# A minibinder for a clan AA aspartic protease from the Terrabacteria group

Target sequence: MIEGSVNAAYEATIPLRLYGANSQAFGISVVVDTGFSEFLTLPPRLVAELELPFAYFGQAVLADDTEADFDVHHVTVLWDGRPRDVEVGAMGGTPLAGMRLLDQHTLTIDVENGGRVAIQAKAQ

Starting binder: QAISDDLFFIFYAIFTAPFRKFYRENPQASEEEIKQEFEKIIEDILKEHPQFRDLSPEEKAEIEAIMERLLASYRAAFRKRLEEQQ

All structures and binding outcomes here come from prediction, and none has been measured.

## Binder helices 1 and 3

Q: What does Y12N/R69H/S73M do to the starting binder?

A: It scores far below the start, which remains the parent, the design on which the next trial builds. In the parent, binder Y12 lies against target P44, D71 and A90 and hydrogen-bonds to D71. Binder R69 forms a salt bridge with target E51, and binder S73 touches target P53. The variant cannot be placed reliably, so lost hydrophobic bulk at 12 and lost charge at 69 are only possible causes.

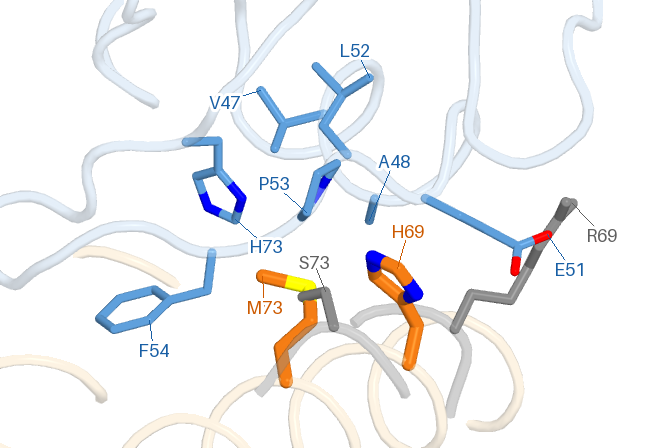
R69H and S73M near target E51, P53 and F54, with old side chains gray, new ones orange and target residues blue. Dashes in these pictures mark polar contacts in a single prediction; some don't hold up in repeat predictions, and the text doesn't count them.

Q: How does Y12W/I66L/R69K compare?

A: It scores about level with the parent and is not kept. Binder W12 covers the same target residues as tyrosine but loses the hydrogen bond to target D71, while binder T16 gains one. Binder L66 reaches target E49 as well as R45, and binder K69 touches target A48 and E51 without a salt bridge. Gains and losses may cancel.

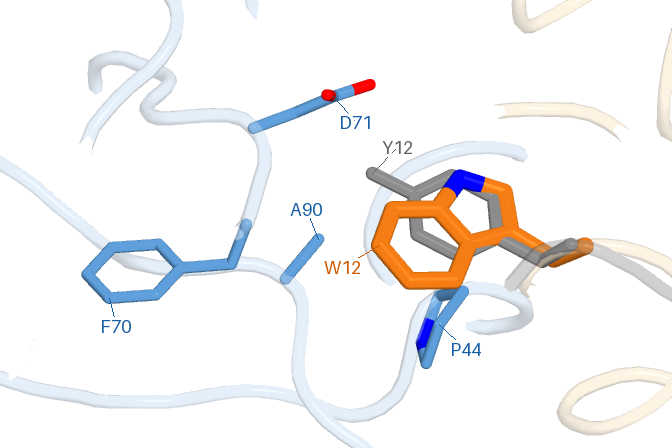
Y12W beside target P44, D71 and A90.

Q: What follows from Q1D/F8G/R69H?

A: The modelled interface deteriorates sharply, and no dependable pose emerges. In the parent, binder Q1 touches target R45, and binder F8 rests on target P44 and R45. Glycine removes that ring and tends to destabilize helices, while a mostly neutral histidine is a poor partner for target E51. Any of the three substitutions could contribute.

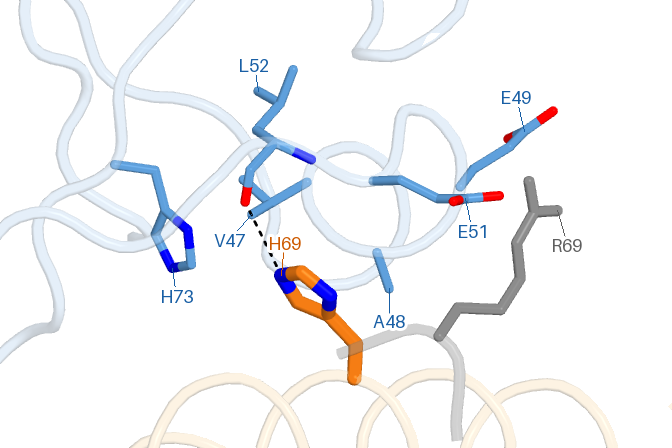
R69H near target A48, E49 and E51.

Q: What is the effect of A65R/R69K?

A: The predicted effect is positive, and this design becomes the parent. Binder A65 made no lasting contact, whereas R65 forms a salt bridge with target E49, despite lying near the like-charged target R45. Binder K69 keeps the hydrogen bond to the backbone of target E49 and takes that residue as its salt-bridge partner in place of E51. Two positive charges around E49 plausibly explain the gain, though their shares cannot be separated.

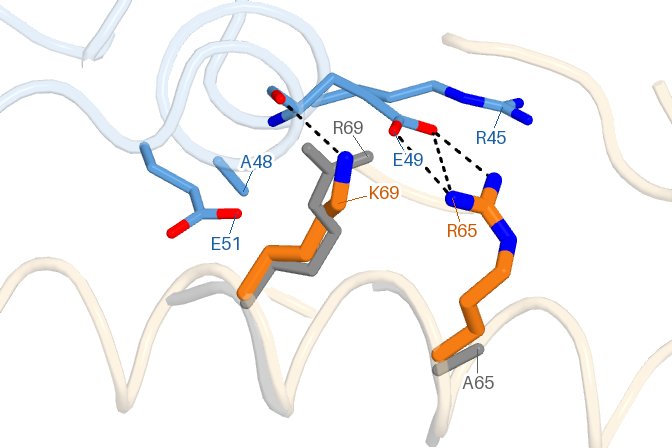
A65R and R69K beside target R45, E49 and E51.

## Around target F57, D69 and D71

Q: How does S4N/F9L/R20N fare?

A: It is far inferior by the score. Binder position 4 still only grazes target R45, and binder L9 keeps the contacts with target P44 and G92. The clearest change is at binder 20, where arginine formed salt bridges with target D69 and D71. Asparagine still touches target F57 but offers D69 only a hydrogen bond, so the missing charge is a likely cause.

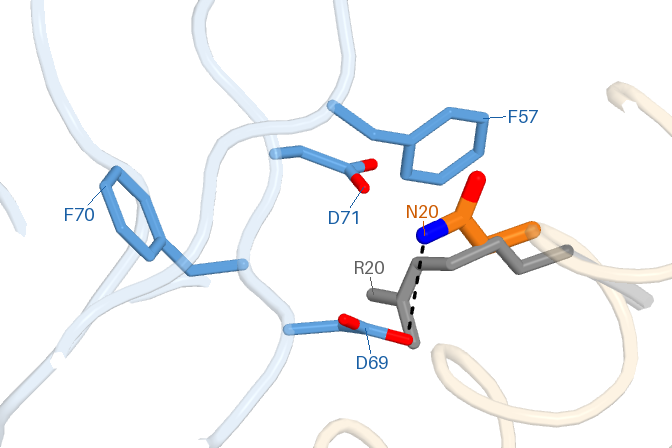
R20N among target F57, D69 and D71.

Q: What happens with F19W/R20M/Y23F?

A: The predicted effect is strongly negative. All three original binder residues lean on target F57. Afterwards W19 and F23 have no stable contact, and M20 keeps F57 but loses both salt bridges. Binder Y74 picks up contacts with target F57 and D71, which apparently do not compensate.

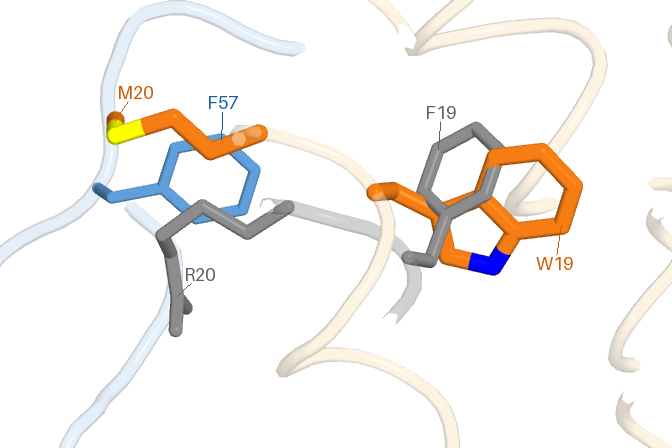
R20M and F19W near target F57, with the old binder laid onto the new pose.

Q: Does R20K/I66L change the prediction?

A: The score hardly moves, and the parent stays. Binder K20 retains the contact with target F57 and the salt bridge with D69, giving up the one with D71. Binder L66 adds target A48 and E49 to its contact with R45. One salt bridge from position 20 may therefore be enough.

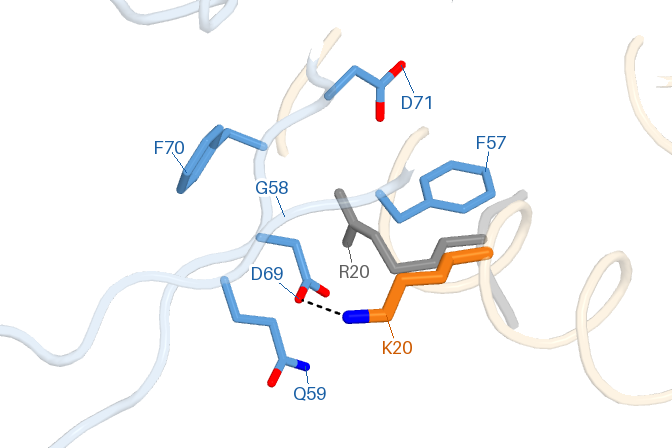
R20K beside target F57, D69 and D71.

Q: Where does I3W/R20N/K69R land?

A: It scores far below the parent. Binder I3 made a backbone hydrogen bond to target R45, but W3 has no persistent contact. Binder N20 again trades two salt bridges for a hydrogen bond to target D69. Binder R69 pairs with both target E49 and E51, so the cost more probably lies at position 3, position 20 or both.

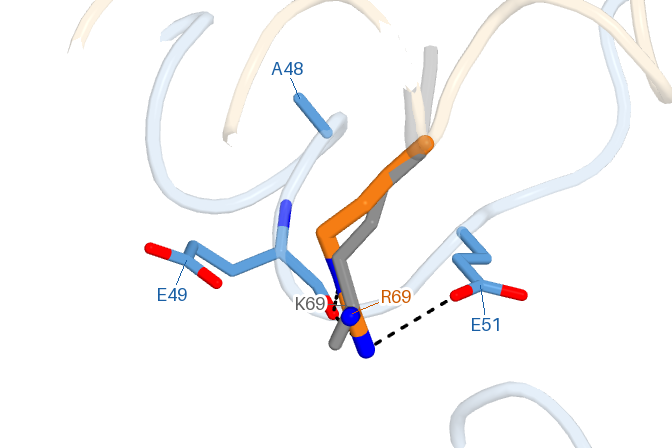
K69R beside target A48, E49 and E51.

## The binder's N-terminal loop and the two helices

Q: What comes of Q1E/L70V/S73E?

A: The modelled interface deteriorates greatly, leaving the binder's position uncertain. In the parent, binder Q1 hydrogen-bonds to target R45, and binder L70 brushes target A48 and H73. Binder S73 touches target E51 and shares a backbone hydrogen bond with target F54. A glutamate there might repel E51, or simply be too large, as methionine may have been.

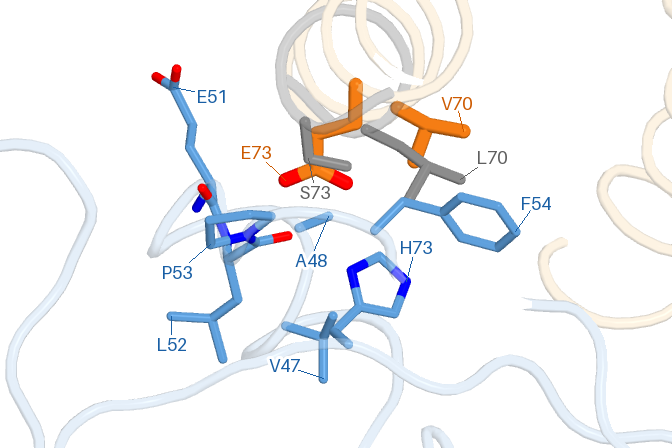
S73E and L70V near target A48, E51 and F54, with the variant laid onto the earlier design's pose.

Q: How does I3K/R20Y/I66Q turn out?

A: By the score it is much inferior, and it has no trustworthy pose. Binder I3 and I66 both meet target R45 in the parent, and these substitutions put a like charge and a polar amide in their place. Tyrosine also removes the charge that binder 20 presents to target D69 and D71. The effects cannot be told apart.

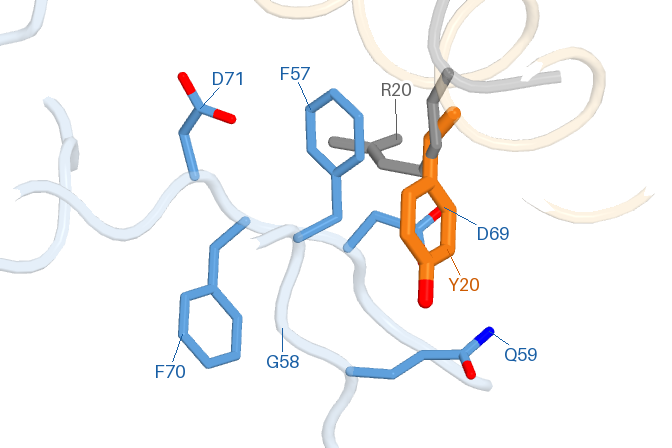
R20Y near target F57, D69 and D71.

Q: What does F9Y/I66L do?

A: The predicted effect is neutral, and neither substitution is carried forward. Binder Y9 adds target M91 to the contacts with P44 and G92. Binder L66 again spreads over target R45, A48 and E49, while binder K69 loses its hydrogen bond to the E49 backbone. Extra contacts need not raise the score.

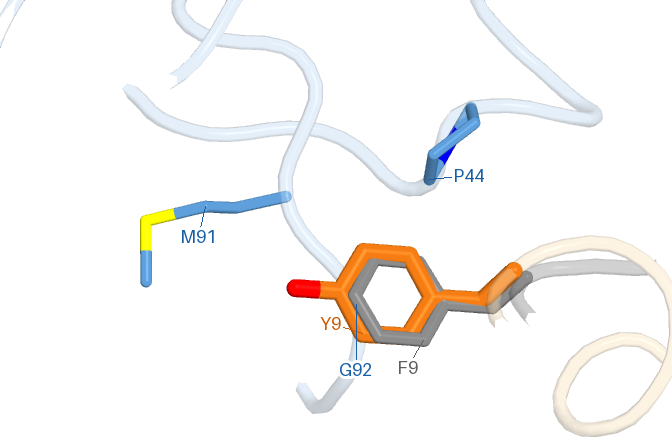
F9Y against target P44, M91 and G92.

## Binder helix 1 and its neighbours

Q: What is the result of T16K/R20Y?

A: It scores below the parent. Binder K16, like the threonine before it, only skims target D71. Binder Y20 rests on target F57 but loses the salt bridges with D69 and D71. A positive charge one helical turn away does not appear to replace the one at position 20.

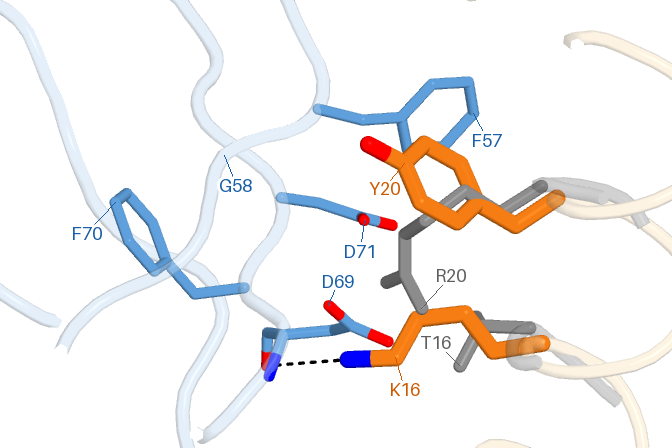
R20Y and T16K near target F57, D69 and D71.

Q: And S4K/Y12R/R65L?

A: The predicted effect is heavily negative. Binder R12 gains a salt bridge with target D71 but gives up tyrosine's contact with target P44, and binder R20 loses its own bridge to D71. Binder L65 cannot pair with target E49, and binder K4 loses the faint contact with target R45. The new bridge seems a poor exchange for these losses.

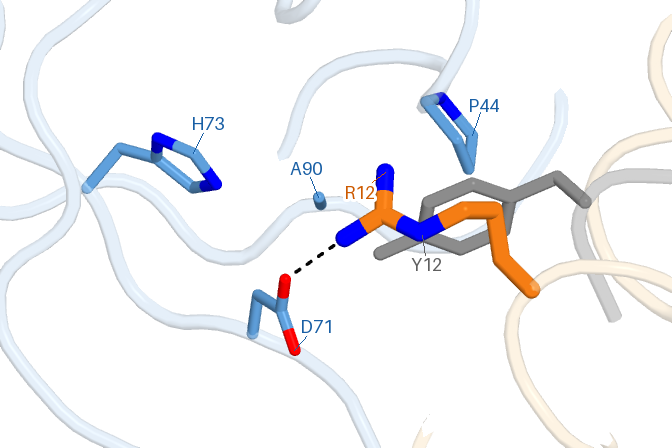
Y12R among target P44, D71 and A90.

Q: How does Y12M/T16V/R20K perform?

A: The modelled interface improves, and this variant becomes the parent. Binder M12 stays on target P44 without the hydrogen bond to D71. Binder T16 was only just in reach of target D71, whereas V16 nestles against F57, D69 and F70. Binder K20 keeps target F57 and the D69 salt bridge but drops the bridge to D71. The added hydrophobic contact at 16 is a plausible source of the gain, although no trial isolates it.

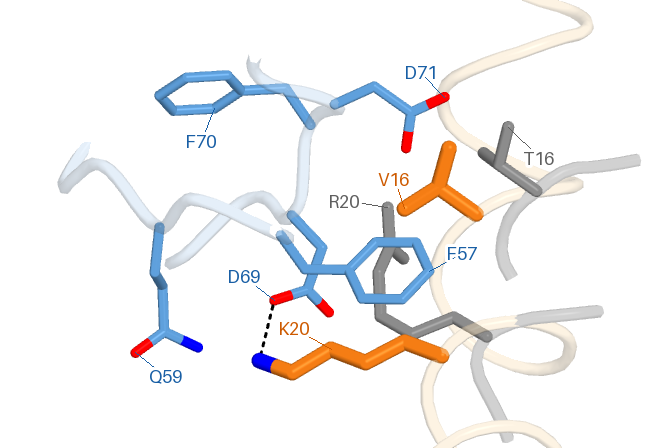
R20K and T16V beside target F57, D69 and F70.

Q: What does F9Y/I66L do on this parent?

A: Again the two designs score about the same, and the parent is retained. Binder Y9 touches target P44, M91 and G92, just as phenylalanine does, and binder L66 extends from target R45 to A48 and E49. Binder K69 switches its salt bridge from target E49 to E51, suggesting that either glutamate can serve.

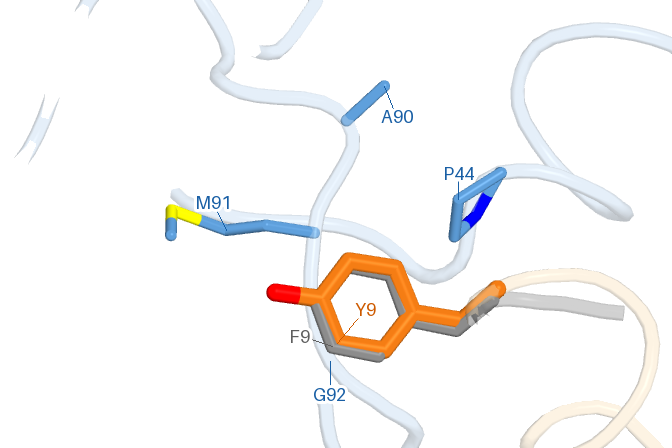
F9Y beside target P44, M91 and G92.

Q: What about D6E/F9L?

A: The modelled interface neither improves nor deteriorates appreciably, so the parent stands. Binder D6 had only a marginal contact with target G93, and E6 has no steady one. Binder L9 holds target P44 and G92 but loses M91, while binder K69 gains a salt bridge with target E51. Leucine seems tolerated here, which points to R20N as the likelier problem in S4N/F9L/R20N.

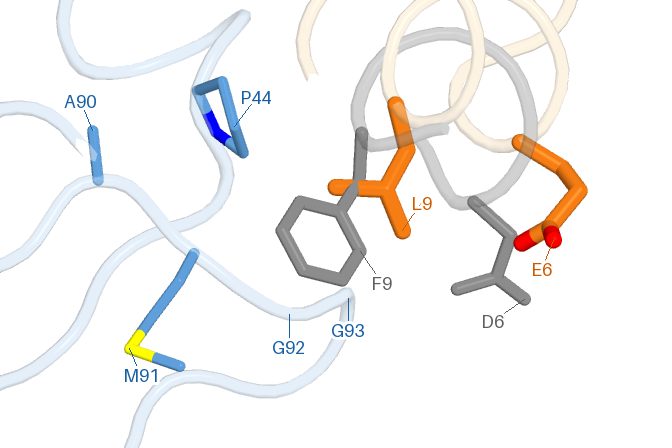
F9L and D6E near target P44, M91, G92 and G93.

## What the target wants from a binder

The best design carries Y12M/T16V/R20K/A65R/R69K. It scores above the start, and its interface is predicted with confidence.

Final binder: QAISDDLFFIFMAIFVAPFKKFYRENPQASEEEIKQEFEKIIEDILKEHPQFRDLSPEEKAEIERIMEKLLASYRAAFRKRLEEQQ

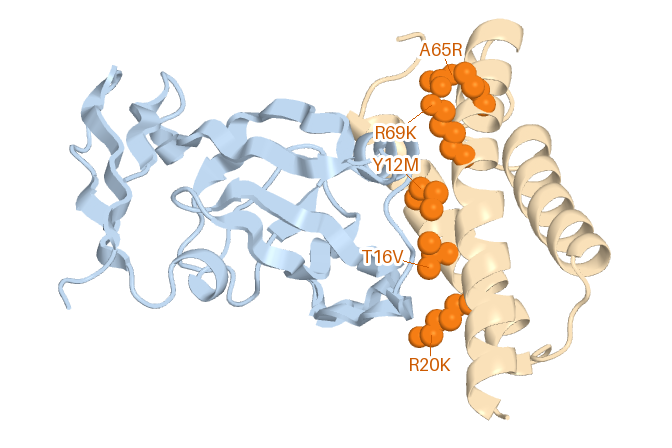
The final complex, with the target pale blue, the binder pale orange and side chains that differ from the start as orange spheres.

The predictions favor hydrophobic side chains around target P44, supplied by binder F8, F9 and M12. Position 9 tolerates tyrosine or leucine, and position 12 tyrosine or tryptophan. Near target F57 and D69, they favor valine at binder 16 and lysine or arginine at 20, with Y23 resting on F57. Every variant lacking a positive charge at 20 scores below its parent.

On binder helix 3, the predictions favor positive residues at 65 and 69 facing target E49 and E51, and isoleucine or leucine at 66. Target R45 is held by salt bridges from binder D5 and E62 and by the backbone of I3. Binder Y74 and A77 cover target F54, and Y74 hydrogen-bonds to target D71.

Besides an uncharged residue at binder 20, the predictions argue against asparagine or arginine at 12, glycine at 8, histidine at 69, larger side chains at 73, acids at 1 and replacing I3. These warnings are tentative, because each substitution comes with others.